Scientist: The target is an HD domain-containing protein from Eubacteriales, or possibly one domain of it.

Target sequence: MERIQKIIGHAKWKQSMECIRRAEITRQFCCHGTEHLMDVARLSYIEVLEHGLPIPKELLYAAALLHDIGRGAEYETGIPHEQAGPEIAEKILKDCEFSPGECEEILNAIRGHRRRETGLRQDLAGVLYRADKASRMCWDCGARRDCNWPEERKNKIITV

Starting minibinder: SLDERARELARRKEFADHNAEDAEDEEYQEIREQYAALVKYMKANPEGVSEEVRRLFLGVFPPN

The two are predicted to dock like this:
């Protein structure tokens, strides 16, 4: 996946990820570093393979690697990350030679990943949303007691 | 005080970011609005921000 290597080598991606790492040094709950992004990417691809969804692997990985990119801007300026992120992601995607159609599909997934109804969709946005929620390892989480995520929605068992 | 408000809001924002079901949740949006207002105030008035608060807002105040 050549274009994925271009994303992680992009100056804006690196700058945003460093800001996120710095801002999350004191965070008690799930962080949004590279490990999280790769978990989301792999969980997304597992779902696509298991259910035979017609979604290209490279789009899954690009969406996963970019979906939290706006958090750096949120920590720096307070603008919500799902609002700030699409502009940052669009610049990166264009610089990494994604087509206009590919960009729009990825940006729609990023815009929608914080809306519950997105989780019902069978497209890139739906897969991204479900993978993001599934990435929480609640069965091994040291902060689980203090976590206010409803118990019925916590990932209490390994399914993937 | 600014310090007390900043500490409380940093914790509330972290908790809400982690536990919010939907970006359009009214309680979550209220916390985000307060957080954004605090960040804007601190950027405009950096001299009044203590070292303790700066360490809680490393996105606004990167270390040198």
């Amino acid at each position: 996946m050549e274009r994925i290597q271009k994303i992680i080598g992009h100056a804006k991606w690196k700058q945003s990820m460093e800001c996120i790492r710095r801002a999350e040094i004191t965070r008690q709950f799930c962080c949004h570093g590279t490990e999280h992004l790769m978990d989301v990417a792999r969980l997304s691809y597992i779902e696509v393979l298991e259910h035979g969804l017609p979604i290209p692997k490279e789009l899954l990985y690009a969406a996963a690697l970019l979906h939290d990119i706006g958090r750096g801007a949120e920590y720096e300026t307070g603008i919500p990350h799902e609002q700030a992120g699409p502009e940052i992601a669009e610049k990166i995607l264009k610089d990494c030679e994604f087509s206009p159609g590919e960009c729009e599909e990825i940006l729609n997934a990023i815009r929608g990943h914080r809306r519950r109804e997105t989780g019902l969709r069978q497209d890139l946005a739906g897969v991204l949303y479900r993978a993001d929620k599934a990435s929480r390892m609640c069965w091994d989480c040291g902060a689980r007691r203090d976590c206010n995520w409803p118990e019925e929605r916590k990932n209490k068992i390994i399914t993937v | 005080s600014l310090d007390e408000r900043a500490r409380e809001l940093a914790r509330r924002k972290e908790f809400a970011d982690h536990n919010a079901e939907d970006a359009e949740d009214e309680e979550y949006q209220e916390i985000r609005e307060q957080y954004a207002a605090l960040v804007k105030y601190m950027k405009a008035n950096p001299e009044g921000v203590s070292e303790e608060v700066r360490r809680l807002f490393l996105g606004v105040f990167p270390p040198n």

The structures here are computed rather than measured, so every effect on binding is a prediction.

How does K to W at position 43 of the binder rate: does it help, hurt or do nothing?

Colleague: It is predicted to hurt badly. K43, in the binder's second helix, only grazes the target's E76 and T77. The mutant has no reliable modelled placement, so there are no new contacts to examine. Losing a positive charge near E76 may matter, but such light contact hardly explains so large an effect.

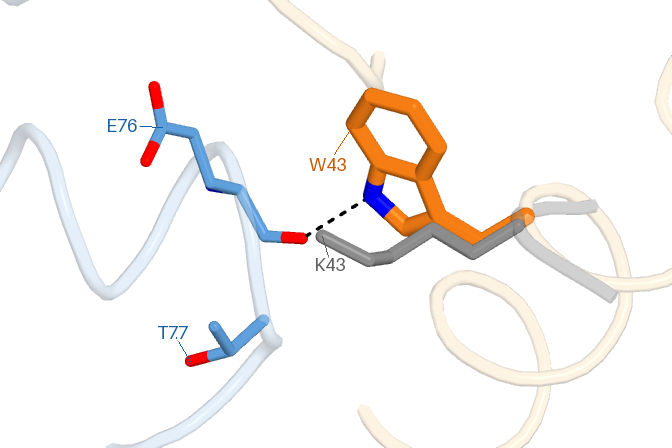
K to W at binder position 43 beside target E76 and T77, with the old side chain gray, the new one orange and the target's residues blue. Throughout, dashed lines are the polar contacts of just the one model drawn; only those that persist from model to model count as bonds in the text.

Scientist: Would K to E at position 43 be a gain or a loss for binding?

Colleague: A predicted loss, though milder than with tryptophan, and again the docking is uncertain. Glutamate could be repelled by the target's E76. Both substitutions remove the lysine, which suggests that its charge is useful here. K43 stays.

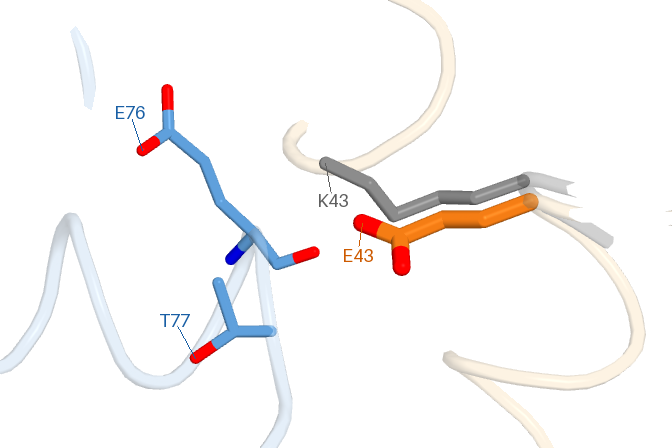
K to E at binder position 43, with target E76 and T77.

Scientist: Does binding get better or worse with E to W at position 14?

Colleague: Much worse, the predictions say. E14, in the binder's first helix, rests against the target's R27 and F29 and hydrogen-bonds to the backbone of Q28 and F29. A carboxylate is well suited to accepting bonds from a loop's backbone NH groups, and tryptophan cannot take over that job. The mutant finds no convincing arrangement on the target and is dropped.

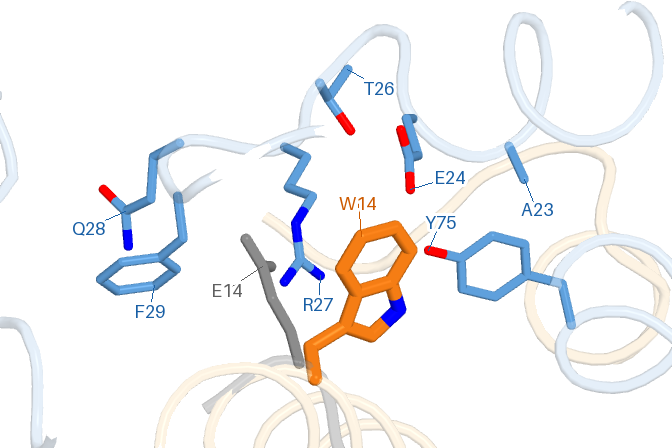
E to W at binder position 14, with target residues including R27, Q28 and F29.

Scientist: How would you rate E to R at position 21?

Colleague: It is predicted to help. E21, in the loop after the first helix, forms a salt bridge with the target's R153. Arginine gives that up and sits near the like-charged R116, so local chemistry doesn't explain the result. Elsewhere, the backbones of binder H18 and G59 gain hydrogen bonds to target W149 and R22, respectively. H18 loses its contacts with target C30 and R136, and binder N19 its bond to W149. The benefit may come from this resettling. This mutant becomes the parent, the design that further substitutions build on.

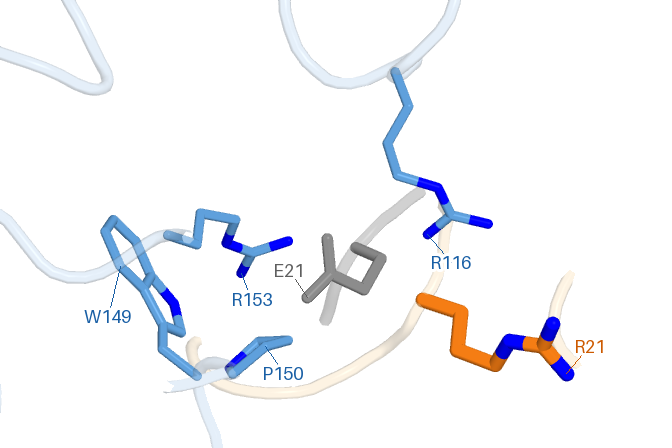
E to R at binder position 21, with target R116, W149, P150 and R153.

Scientist: Would N to A at position 19, together with A to G at position 20, be a gain or a loss?

Colleague: A predicted gain. N19, at the end of the first helix, lies against the target's N148 and bonds to its backbone, while alanine only skims that area. A20 has no lasting contact, and glycine just brushes target R114 and R153. Meanwhile the backbone of binder F15 bonds to N148, and binder H18 trades its bond to W149 for its earlier contacts with C30 and R136. Smaller residues may let the helix end settle better, though neither can be credited alone. Both are carried forward.

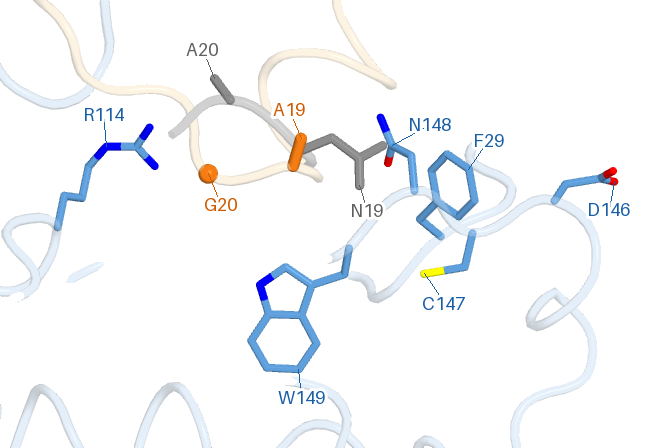
N to A at binder position 19 and A to G at position 20, with target residues including R114, N148 and W149.

Scientist: Is binding better or worse with E to R at position 14 plus A to L at position 36?

Colleague: Far worse in the predictions, with no trustworthy docked structure. Arginine cannot accept the hydrogen bonds that E14 takes from the target's backbone, and it brings positive charge toward target R27. In the second helix, A36 sits against target G78, where leucine might not fit. Either could be responsible, and neither is kept.

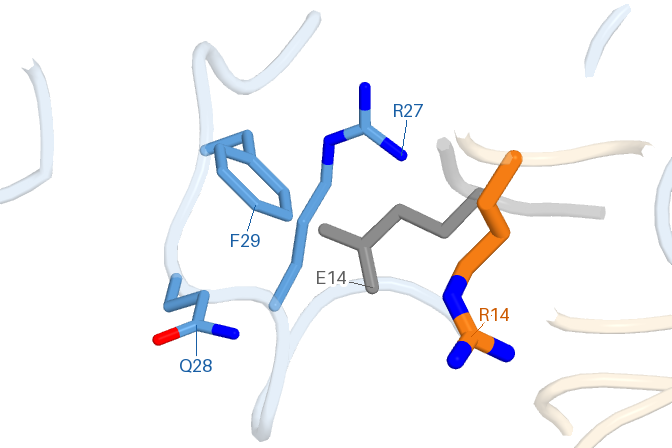
E to R at binder position 14, with target R27, Q28 and F29.

Scientist: Rate E to Y at position 14 with V to K at position 60: helpful, harmful or neutral?

Colleague: Very harmful, as modelled, and the binder's placement is unresolved. V60, in the binder's tail, has only glancing contact with target Y75 and E76. Tyrosine removes the carboxylate at position 14, as tryptophan does, which may be enough to explain the outcome. The lysine's own effect is unknown. The parent stands.

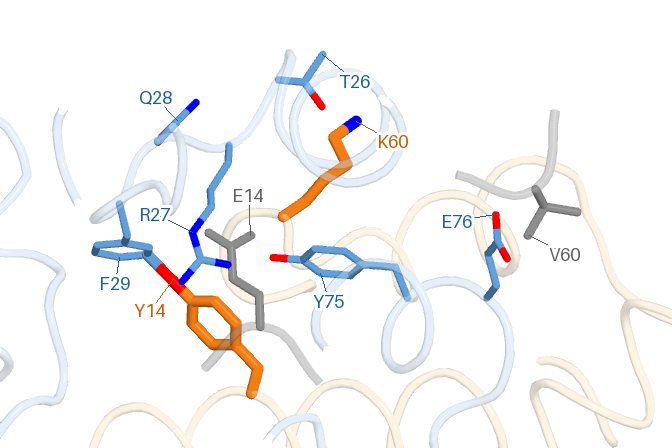
E to Y at binder position 14 and V to K at position 60, with target residues including Q28, F29, Y75 and E76.

Scientist: Would E to L at position 14, on its own, be a gain or a loss?

Colleague: A large predicted loss. Leucine still lies against the target's F29, but the contact with R27 and the hydrogen bonds to the Q28 and F29 backbone disappear. Leucine is close to glutamate in size, so bulk is an unlikely explanation. What every replacement here lacks is the carboxylate, and E14 is retained.

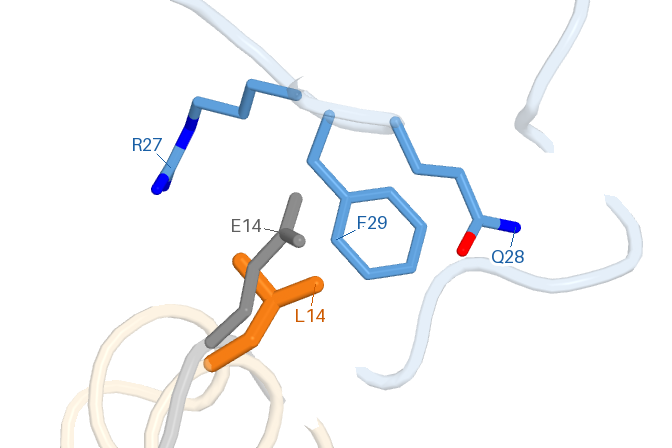
E to L at binder position 14, with target R27, Q28 and F29.

Scientist: Does binding get better or worse with F to R at position 15 and L to Q at position 58?

Colleague: Better, most likely, going by the models. Like F15, arginine rests on target F29 and N148 and keeps the backbone bond to N148, but it also hydrogen-bonds to the backbone of D146. Its long stem can pack while its tip donates a bond. In the tail, Q58 keeps the leucine's contacts with target R22 but loses I25. Binder L56 now meets target T26, and binder H18 shifts from C30 and R136 toward W149. The credit can't be divided, and both substitutions enter the parent.

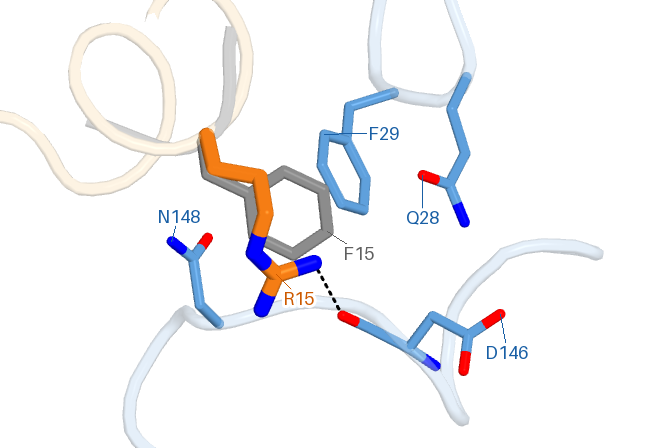
F to R at binder position 15, with target Q28, F29, D146 and N148.

Scientist: What is your rating for V to T at position 39?

Colleague: It is expected to hurt a great deal. V39, in the second helix, presses against the target's T77, and so does threonine, so the contacts don't account for the drop. Swapping a methyl for a hydroxyl may put a polar group where it has no partner, or weaken the helix. Valine stays.

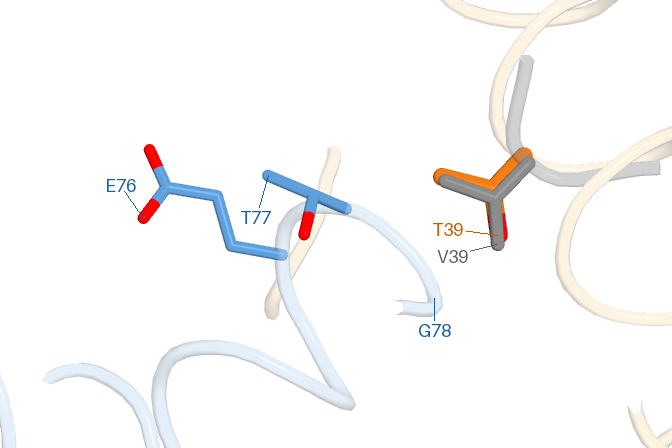
V to T at binder position 39, with target E76, T77 and G78.

Scientist: Is R to K at position 32 a gain or a loss?

Colleague: Neither one, by prediction. From the second helix, R32 forms salt bridges with target E74 and E82 and lies against P80. Lysine holds on to E82 alone, while binder V39 picks up contact with target G78. A positive charge facing this acidic patch may be enough. With no clear advantage to lysine, the parent keeps arginine.

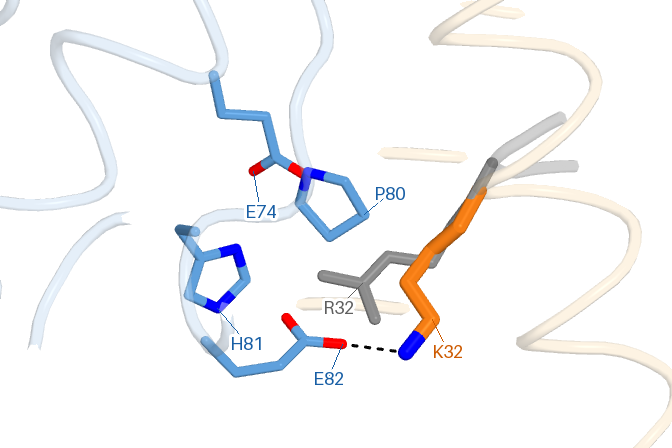
R to K at binder position 32, with target E74, P80, H81 and E82.

Scientist: Does binding to the target get worse or better with K to F at position 13?

Colleague: Better, according to the models. K13, in the first helix, forms a salt bridge with target E74, whereas phenylalanine simply lies against it. The telling change may be at binder D17, which is no longer close to the like-charged E74 and gains salt bridges with target R27 and R71. Binder H18 also regains C30, though binder Y35 loses G78. Giving up an ion pair seems to let a neighbor find better partners. This is the new parent.

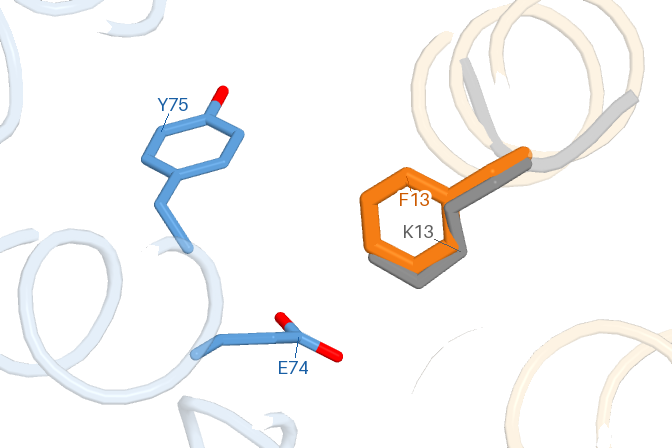
K to F at binder position 13, with target E74 and Y75.

Scientist: Does H to E at position 18 help, hurt or leave things unchanged?

Colleague: It is predicted to hurt severely. H18, late in the first helix, nestles against target F29, C30 and C147, and its backbone bonds to R136. Glutamate keeps only F29, and a new salt bridge from binder D22 to target R116 doesn't compensate. This largely nonpolar niche probably suits a flat ring better than a charge that needs water around it. H18 remains.

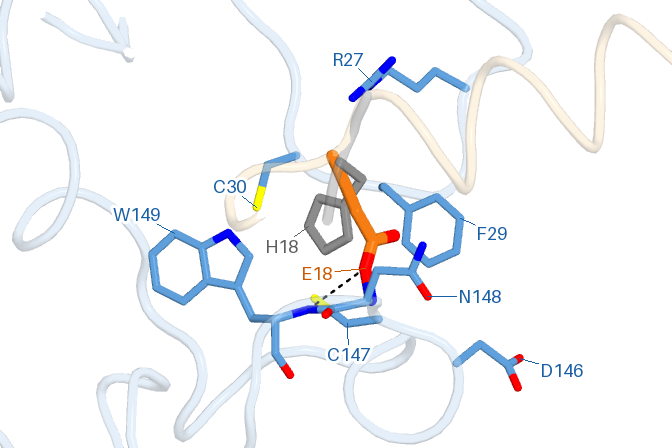
H to E at binder position 18, with target residues including F29, C30 and C147.

Scientist: Would R to E at position 21, restoring the original residue, be a gain or a loss?

Colleague: Neither, as computed. In this parent, R21 bonds to target R114 through its backbone. Glutamate instead forms salt bridges with target K133 and R153, hydrogen-bonds to Y129 and rests against R114 and R116. The extra contacts bring no clear benefit, perhaps because exposed charges are already well served by water. Arginine's earlier edge seems to depend on the surrounding sequence, but it stays.

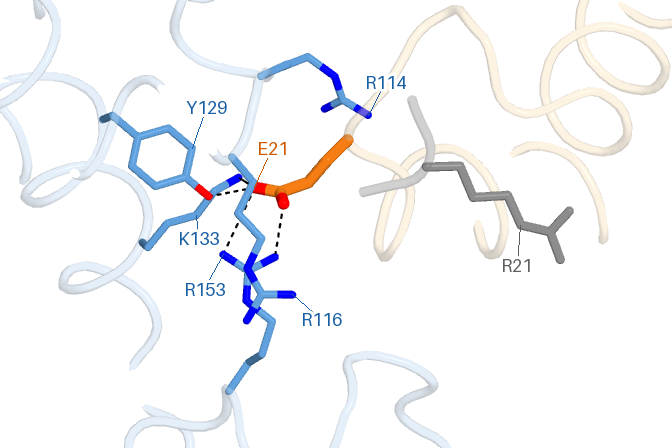
R to E at binder position 21, with target R114, R116, Y129, K133 and R153.

Scientist: Is binding better or worse with R to E at position 21 plus E to A at position 26?

Colleague: Most likely neither, the models suggest. E21 again reaches target Y129, K133 and R153, and the backbone of binder G20 now bonds to R114. Position 26, in the second helix, makes no lasting contact as either residue, which fits its apparent lack of effect. The parent is unchanged.

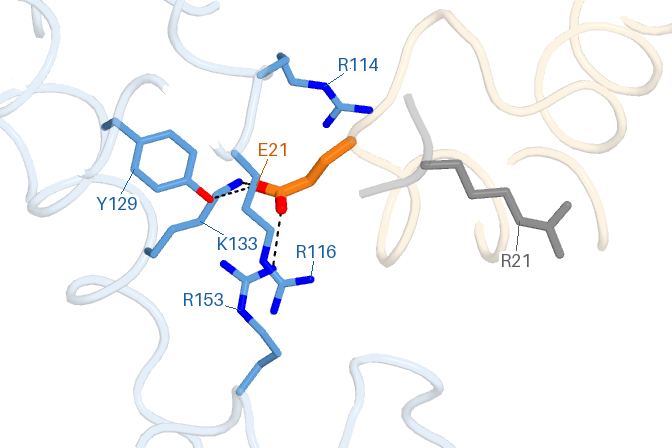
R to E at binder position 21, with target residues including Y129, K133 and R153.

Scientist: How does G to L at position 59 rate?

Colleague: It is expected to hurt heavily. G59, in the tail, lies lightly along the target's helices. Leucine makes fuller contact with target C19, R22, A23, G72 and E76, but binder Q58 loses its bond to R22, P62 loses its packing there, and R32 loses a bond to target H81. New contacts from the binder's loop to target R114 and R116 don't make up for this. The side chain probably pries the tail out of position, so glycine is kept.

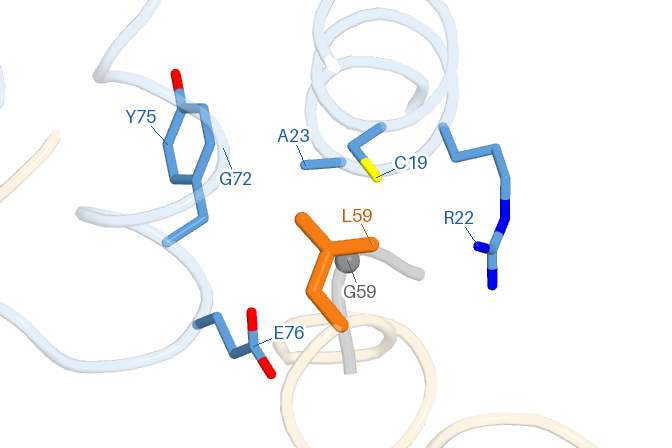
G to L at binder position 59, with target residues including C19, R22, A23 and E76.

Scientist: Would K to R at position 40 be a gain or a loss?

Colleague: Neither is predicted. K40, in the second helix, has no persistent contact with the target, and arginine only grazes T77. Keeping the same charge at the edge of the interface plausibly changes little. The parent keeps lysine.

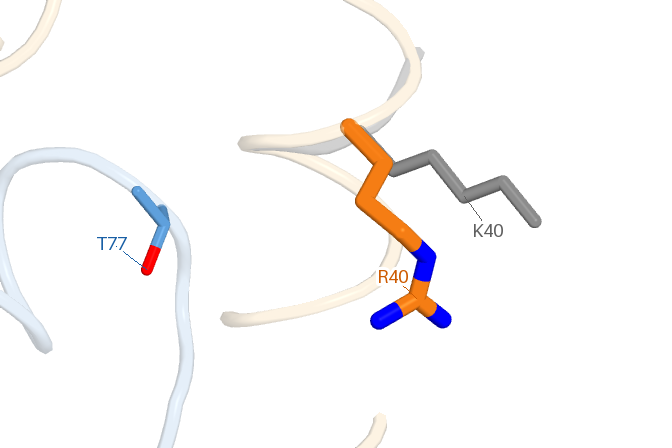
K to R at binder position 40, with target T77.

Scientist: Does binding improve or worsen with R to E at position 21 and E to A at position 52?

Colleague: It stays about the same in the predictions. E21 once more trades the backbone bond to target R114 for contacts with Y129, K133 and R153, and binder Y28 gains a hydrogen bond to R114. Position 52, in the third helix, stays clear of the target either way. Neither substitution is adopted.

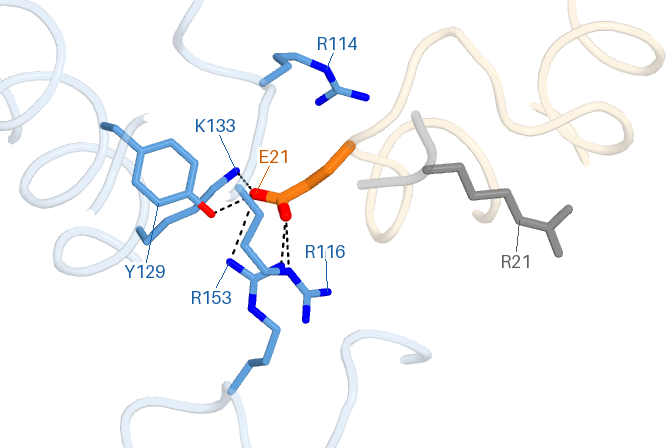
R to E at binder position 21, with target residues including R114, Y129, K133 and R153.

Scientist: Which design comes out best overall?

Colleague: The parent carrying F13, R15, A19, G20, R21 and Q58. It is predicted to bind far better than the starting design, and its interface is modelled with confidence.

Final sequence: SLDERARELARRFERADHAGRDAEDEEYQEIREQYAALVKYMKANPEGVSEEVRRLFQGVFPPN

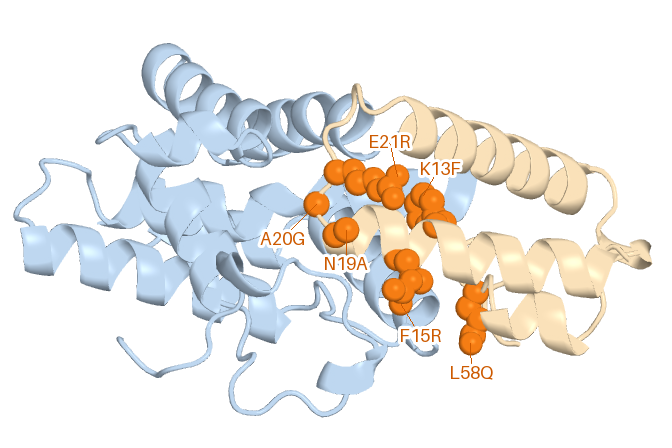
The whole final complex, with the target pale blue, the binder pale orange and the side chains that differ from the start as orange spheres.

Scientist: So what does this target want from a binder?

Colleague: The predictions favor a first helix with glutamate at 14 to bond to the target's Q28 and F29 backbone, and histidine at 18 against F29, C30 and C147. They favor phenylalanine at 13 against target E74, with aspartate at 17 meeting target R27, R71 and R114. Arginine at 15, reaching the target's D146 backbone, and small residues at 19 and 20 are also favored, though each comes from a paired change.

On the second helix, they favor a positive residue at 32 facing target E82, valine at 39 against T77, and lysine at 43. The tail does best with glycine at 59, leaving Q58 and P62 against target R22. Binder positions 21, 26, 40 and 52 appear tolerant of the changes tried.

The models argue against losing the carboxylate at 14, or placing an acid at 18, a hydroxyl at 39, tryptophan or glutamate at 43, or bulk at 59. Extra contacts alone are no sign of better predicted binding, especially when they cost the neighboring residues theirs.